The target is a NADAR family protein from Tsukamurella spumae, possibly a single domain of it: MRVIDSFRGEHFFLSNFYPVGIRFRGNIFPSAEHAFMSAKTADERRIEAIRTAATPADAQRIGRSVPLVPDWDRIRFDVMAEVITAKFD

The starting binder is a nanobody: QVQLQESGGGLVQPGGSLRLSCAASGSDTNFNLMGWYRQDPGKGRELVALIFRSGTTYYAGSVKGRFTISRDNAKNTVYLEMSSLKPEDTAVYYCNALRVYSYYSLSRFWGQGTQVTVSS

Computed backbone of the complex, before any changes:
């Protein structure tokens, strides 16, 4: 059976906020949003601040101010694919 | 609309080899990743291997070193080279692709599956 599974709008956004442990690039993150925001930077102190943020909203707020890795705009959707795959394993 | 078509399954003896192919057709086939899952009757689907658009790969521990995933972006096709096959590799193998359109939008596509049977 061919199955097409699409997820859009605020429901997709809210599922990134769901509190579930994500093993991503050698770290455990409390949500997909934490993991995604951590990938924006190579700064280890900022990554740890994001990982330990109390909520996905806090992780997102911290992630808005981090120094970005090179080519972030080009790679961010590939990074999202990596995070989403880790979430569904 | 996207269609995934698997091929290459069949019956093979233990220690044998098979090559699975999954061709994608339709519009918007620039997938961020493609991969293979497998399923025994009465069990959930198990991730086997992934390949990202960048060429980065991932393998489940049970197949690492025996299976190789590769991708031809120009043909929108993913391959799974399976060697040193064991009876426990018997399953229906499903092709999977993920397309991320935005922070708020993605689609996941599945093929119909192809049977692999490893038996004397």
């Amino acid at each position: 059976m061919r199955v097409i599974d699409s997820f859009r709008g605020e429901h997709f956004f809210l599922s990134n906020f769901y509190p579930v442990g994500i093993r991503f690039r050698g770290n455990i993150f409390p949500s997909a949003e934490h993991a995604f925001m951590s990938a924006k930077t190579a700064d280890e102190r900022r990554i740890e601040a994001i990982r330990t943020a109390a909520t996905p909203a806090d992780a997102q707020r911290i992630g808005r101010s981090v120094p970005l890795v090179p080519d972030w705009d080009r790679i961010r959707f590939d990074v999202m694919a990596e995070v989403i795959t880790a979430k569904f394993d | 609309q996207v269609q995934l078509q698997e091929s290459g399954g069949g019956l093979v003896q233990p220690g044998g080899s098979l090559r699975l192919s999954c061709a994608a057709s339709g519009s918007d086939t620039n997938f961020n990743l493609m991969g293979w899952y497998r399923q025994d009757p009465g069990k959930g689907r198990e991730l086997v291997a992934l390949i990202f658009r960048s060429g980065t790969t991932y393998y489940a521990g049970s197949v690492k070193g025996r299976f190789t995933i590769s991708r031809d972006n120009a043909k929108n096709t993913v391959y799974l080279e399976m060697s040193s096959l064991k009876p426990e590799d018997t399953a229906v193998y499903y092709c999977n692709a993920l397309r991320v359109y935005s922070y708020y939008s993605l689609s996941r596509f599945w093929g119909q599956g192809t049977q692999v049977t490893v038996s004397s």

The site centres on a helical stretch of the target, where Phe77, Met80, Ala81 and Ile84 form a nonpolar surface beside the acidic Asp78 and Glu82. Numbering runs sequentially along each chain, not by an antibody scheme. All structures and outcomes here are computed predictions, and none comes from an experiment.

From CDR3, the binder's Leu98 and Val100 cover that surface, while Tyr103, Tyr104 and Leu106 extend the contact to target Phe12, Phe13, Glu33 and Phe36. From CDR1 and CDR2, Leu33, Leu50 and Phe52 lie along target Ala81, Glu82 and Thr85, and binder Asn32 and Arg53 both engage target Asp78. Each mutant is made from the current lead, the best design so far, and compared with it.

Given M34T, Y103H and L106R together, we would expect improved binding. Binder His103 keeps the tyrosine's hydrogen bond to target Glu33 and its packing against Phe36 and Met80. Arg106 gives up the leucine's contact with target Phe12, but stays on Ile84 and adds a hydrogen bond to Asn16, as suits a long aliphatic chain with a polar tip. Binder position 34 has no stable partner before or after. The pose shifts, and binder Phe52 leaves target Ala81. The new hydrogen bond may help, but the three effects cannot be separated, and all three replacements are carried forward.

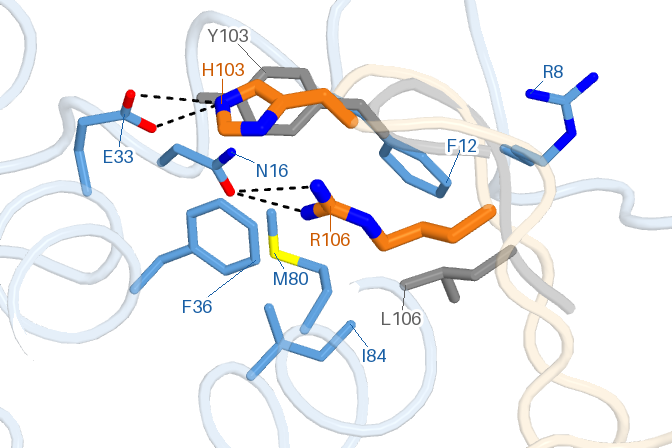
Y103H and L106R, with old side chains gray, new ones orange, and target residues including Asn16, Glu33, Phe36 and Ile84 blue. Each close-up shows one of several predicted models, with close polar atoms joined by dashes; the text goes by what most predictions agree on, which may be fewer bonds.

Next to the current lead, the mutant with L50V, R53F and R106T is predicted to bind far worse. In the lead, Leu50 rests on target Thr85, Arg53 forms a salt bridge with target Asp78, and Arg106 spans target Asn16 and Ile84. The mutant cannot be placed reliably, so there are no new contacts to read. Losing both arginines is a plausible cause, since phenylalanine has no charge and threonine little reach.

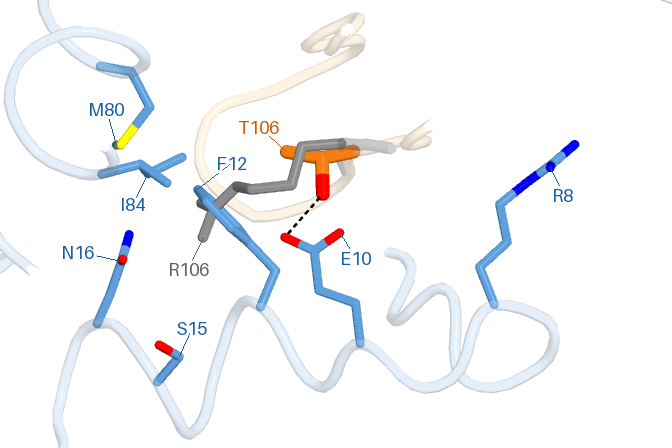
R106T, with target residues including Phe12, Asn16 and Ile84.

The S105D mutant probably binds less strongly, according to the prediction. Ser105 in CDR3 hydrogen-bonds to target Arg8. One might hope for an aspartate to turn that into a salt bridge, but it finds no lasting partner, and the lost bond may explain the decline. The serine stays.

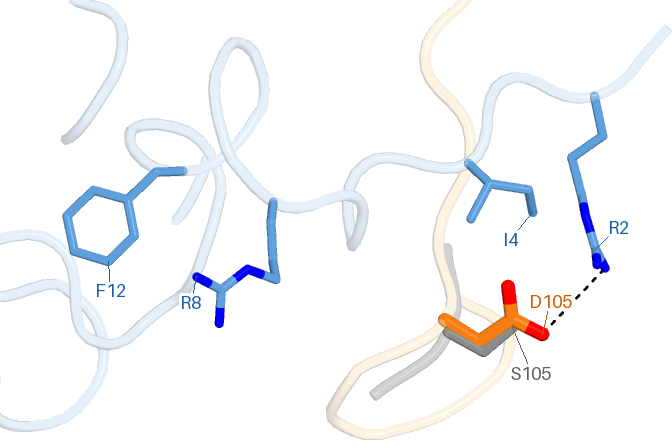
S105D, with target Arg2, Ile4, Arg8 and Phe12.

If Y58K were made, binding would be expected to improve. Tyr58 in CDR2 makes no consistent contact, whereas the lysine forms a salt bridge with target Glu82. A flexible, positively charged side chain appears to suit this acidic edge of the site, and it costs no steady contact of the tyrosine's. Lys58 joins the current lead.

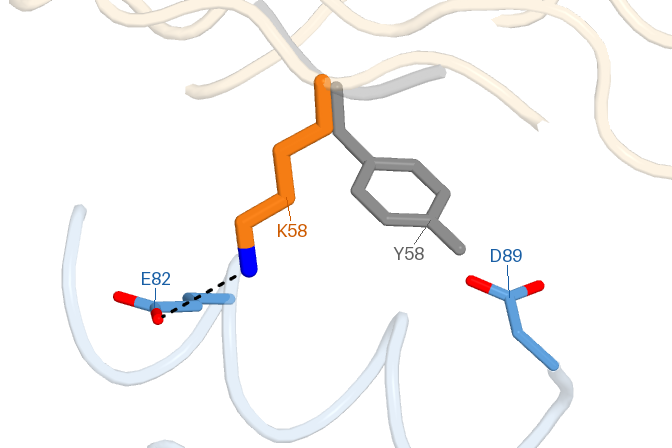
Y58K, with target Glu82 and Asp89.

For Y104E, the computed effect on binding is about nil. In the current lead, Tyr104 of CDR3 hydrogen-bonds to target Gln60, while the glutamate only grazes target Phe7. The binder moves, and its Arg106 picks up a hydrogen bond to the backbone of target Leu14. Loss and gain may cancel, and the tyrosine is retained.

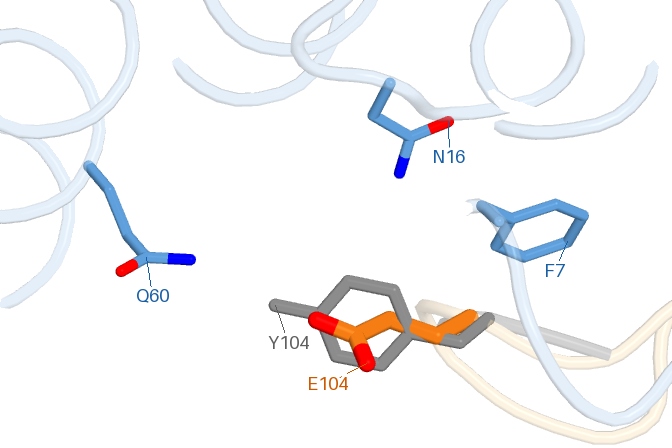
Y104E, with target Phe7, Asn16 and Gln60.

F109Y leaves the nanobody about as good a binder in the prediction. Phe109, at the end of CDR3, brushes target Arg2 and Val3, and the tyrosine is just as loosely placed beside Val3, Ile4 and Asp5. The added hydroxyl gains no hydrogen bond to the target, and the replacement is not kept.

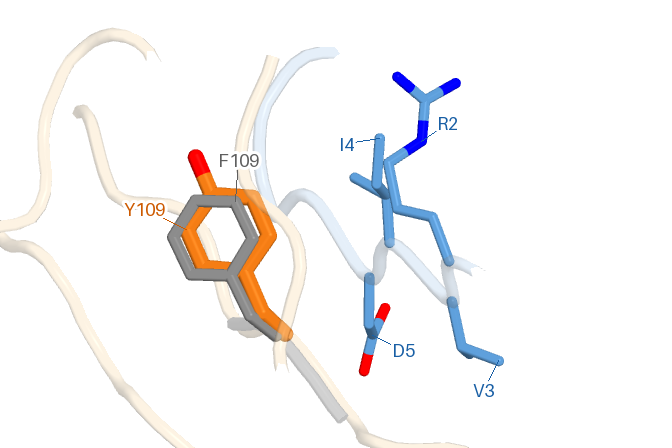
F109Y, with target Arg2, Val3, Ile4 and Asp5.

Given L33A, R106Y and S107E, we would expect essentially unaltered binding. Binder Ala33 loses the leucine's contact with target Ala81. Tyr106 gives up the arginine's contacts with target Phe7 and Asn16, lies against Phe12, Leu14 and Ile84, and makes a main-chain hydrogen bond with the Phe12 backbone. Where Ser107 hardly reaches target Asp5, Glu107 meets target Gly9 and His11 and hydrogen-bonds to the histidine.

In the shifted pose, binder Phe52 regains target Ala81, and binder Lys58 and Tyr104 bond to the target backbone at Thr85 and Leu14, respectively. These added contacts bring no net gain, so the lead is unchanged.

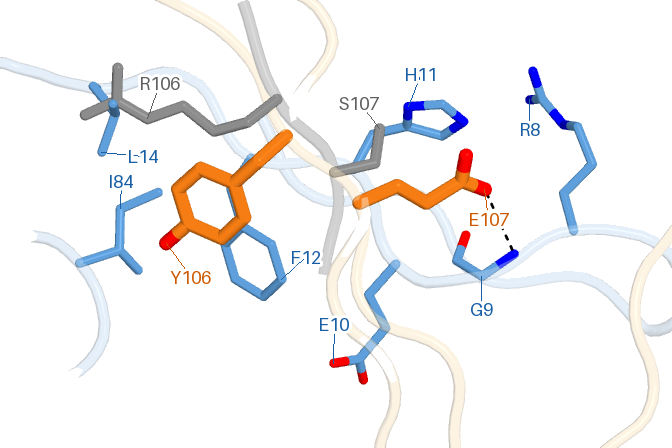
R106Y and S107E, with target residues including Gly9, His11, Phe12, Leu14 and Ile84.

Compared with the current lead, the N32R mutant is modelled as binding far worse. Asn32 in CDR1 hydrogen-bonds to target Asp78. The arginine makes a salt bridge there and leans on target Phe77, which looks attractive locally. But the pose changes, binder Arg53 loses its own bridge to Asp78, and binder Val100 comes off target Ala81. The two arginines seem to compete for one carboxylate, and Asn32 stays.

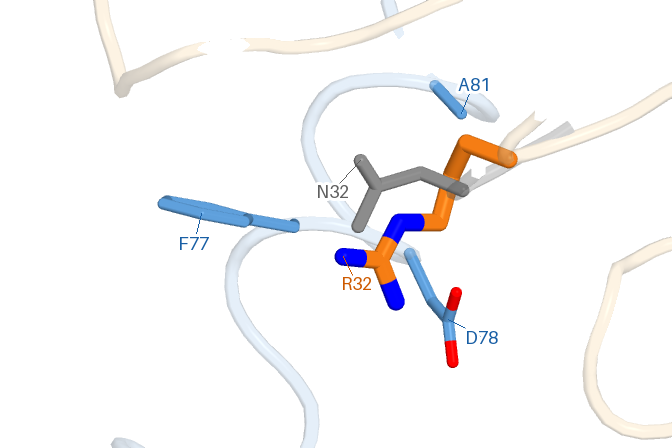
N32R, with target Phe77, Asp78 and Ala81.

The S107A mutant is predicted to bind about as strongly as the lead. Binder Ser107 only skims target Asp5, and alanine has no regular contact at all. Although the pose shifts, the hydroxyl seems to contribute little, and the replacement is set aside.

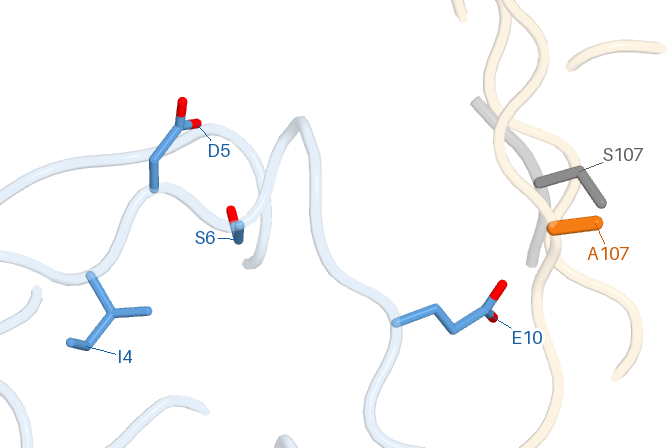
S107A, with target Ile4, Asp5, Ser6 and Glu10.

If Y104H, R106W and S107W were made, predicted binding would be compromised. Binder His104 loses the tyrosine's hydrogen bond to target Gln60 and scarcely meets Phe12. Trp106 packs against target Ile84 and Phe88 but lacks the arginine's contacts with Phe7 and Asn16. Trp107 rests on target Arg8, in place of the serine's faint contact with Asp5. The pose moves, and the bulky rings apparently fail to repay what is lost, though no single replacement can be blamed. None is kept.

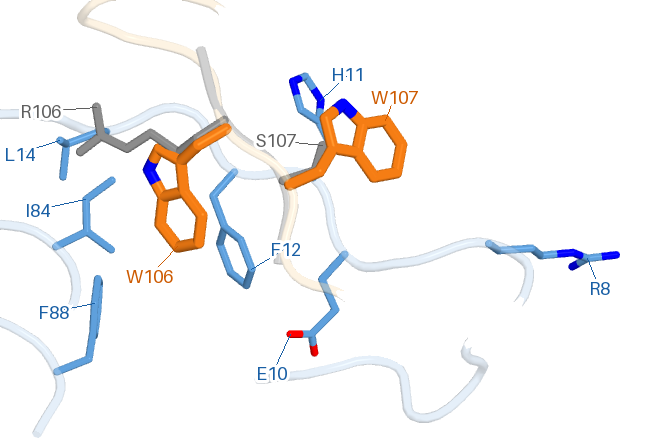
R106W and S107W, with target residues including Arg8, Phe12, Ile84 and Phe88.

For L33A alone, the computed effect on binding is favorable. Leu33 in CDR1 sits against target Ala81, and the alanine has no persistent contact, so the contacts do not explain the gain. A smaller side chain might let its neighbours settle more comfortably against the helix, but that is conjecture, and no net benefit appears when R106Y and S107E accompany it. Ala33 enters the current lead.

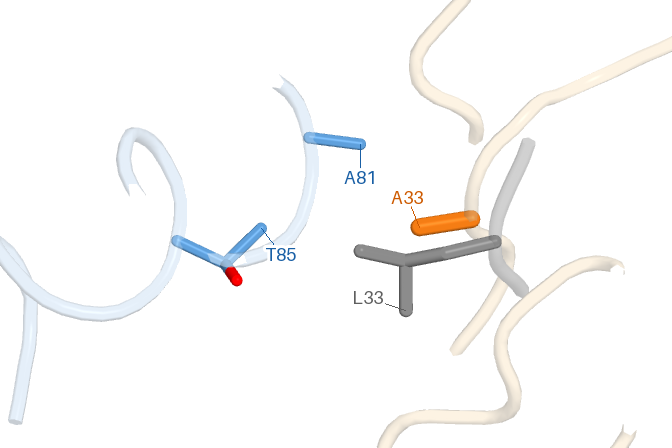
L33A, with target Ala81 and Thr85.

S107E leaves the nanobody a roughly equal binder, as modelled. In the new lead, Ser107 lightly touches target Arg8 and Phe12. The glutamate packs against target Arg2 and Ile4 and forms a salt bridge with Arg2, but binder Arg106 loses the contact it now has with target Phe12. The exchange appears to be even, and the serine remains.

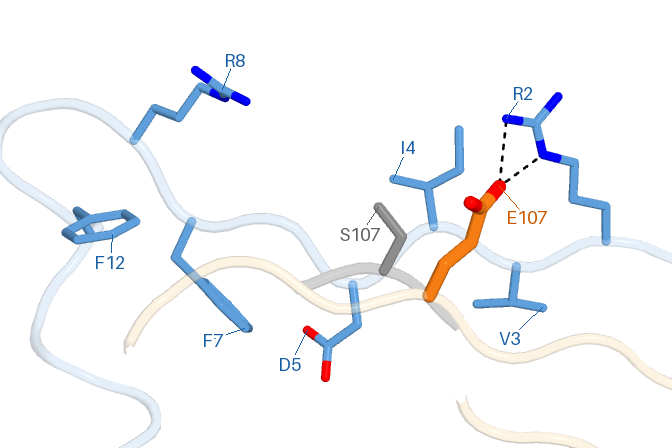
S107E, with target residues including Arg2, Ile4, Arg8 and Phe12.

Given F52I, L98G and S102N, we would expect greatly diminished binding. In the lead, Phe52 lies against target Glu82, Leu98 covers target Ala81 and Ile84, and Ser102 just reaches target Phe77. No trustworthy pose emerges for the mutant, which is dropped. Glycine at 98 is a natural suspect, since it removes a side chain from the nonpolar centre and loosens the backbone, but the other replacements may share the blame.

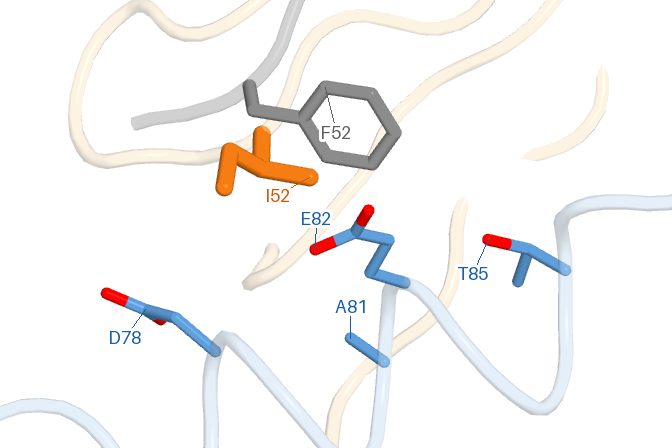
F52I, with target Asp78, Ala81, Glu82 and Thr85.

Next to the current lead, the mutant with R53I, Y104S and R106K is predicted to bind far worse. Binder Ile53 cannot form the salt bridge and hardly reaches target Asp78, while Ser104 keeps only a trace of the tyrosine's present packing against target Phe13. In the altered pose, Lys106 preserves the contacts with target Asn16 and Ile84 and trades Phe12 for Leu14 and Met80. That points toward the losses at 53 and 104 without isolating either, and the lead stands.

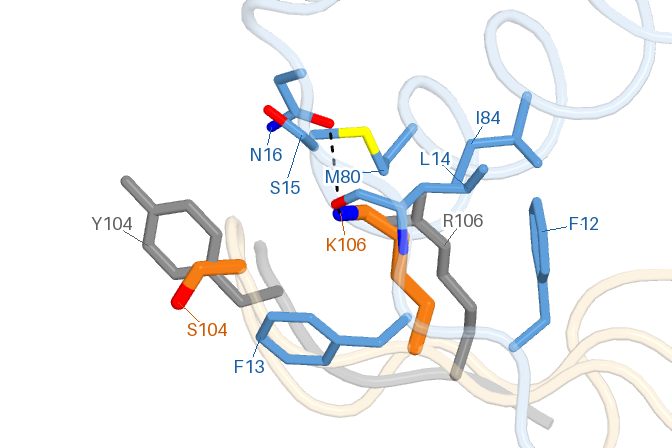
R106K and Y104S, with target residues including Phe13, Leu14, Asn16, Met80 and Ile84.

The L50V mutant probably binds about as strongly, by the prediction. Leucine and valine at this CDR2 position both rest on target Thr85, so the shorter nonpolar side chain seems sufficient. It offers no advantage, and Leu50 stays.

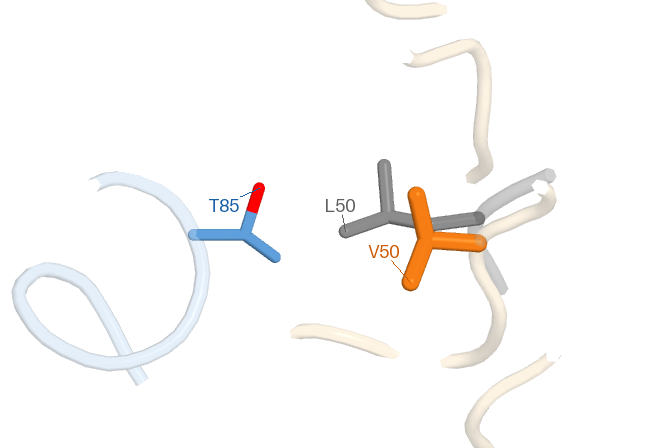
L50V, with target Thr85.

If S102V were made, binding would be expected to suffer badly. Valine turns binder Ser102's glancing contact with target Phe77 into real packing, but the pose shifts. Binder Tyr104 moves onto target Phe36 and Phe77 and hydrogen-bonds to Arg76. Meanwhile binder His103 loses its backbone hydrogen bond to target Asn16, its hydrogen bond to Glu33 and its packing against Phe36. A local hydrophobic gain seems to pull CDR3 out of a better arrangement, and the replacement is rejected.

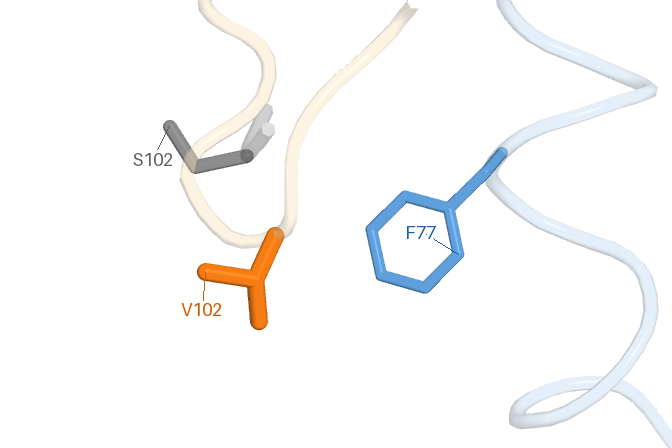
S102V, with target Phe77.

The best design overall carries L33A, M34T, Y58K, Y103H and L106R, has a confidently modelled interface, and is predicted to bind far better than the starting nanobody: QVQLQESGGGLVQPGGSLRLSCAASGSDTNFNATGWYRQDPGKGRELVALIFRSGTTKYAGSVKGRFTISRDNAKNTVYLEMSSLKPEDTAVYYCNALRVYSHYSRSRFWGQGTQVTVSS

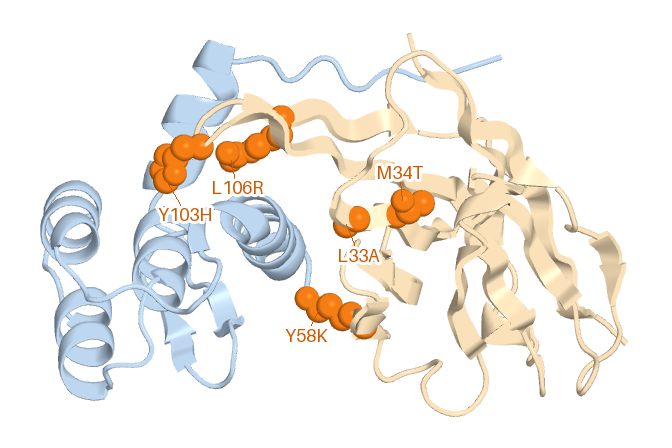
The whole final complex, with the target pale blue, the binder pale orange, and side chains that differ from the start as orange spheres.

The predictions favor a binder that covers the target's nonpolar helical surface and pairs with the polar groups around it. Binder Leu98 and Val100 provide aliphatic cover for target Phe77, Met80, Ala81 and Ile84, supported by binder Phe52 and either leucine or valine at 50. Along the acidic edge, the favored pairing for target Asp78 is a neutral Asn32 with a charged Arg53. Binder Lys58 adds another positive charge, which bridges to target Glu82 when introduced and to Asp89 in the final complex.

In CDR3, the favored arrangement has His103 hydrogen-bonding to target Glu33 and Asn16 while packing against Phe36 and Met80. Binder Arg106 combines a bond to target Asn16 with packing on Phe12 and Ile84, although tyrosine there is tolerated in one combination. Alanine is preferred to leucine at binder position 33, and the single replacements tried at 104, 107 and 109 make little difference.

The predictions argue against arginine at binder position 32, valine at 102, aspartate at 105, and combinations that remove Arg53 or Leu98. Above all, they discourage gaining a new contact at the price of dislodging the binder's Arg53 or His103.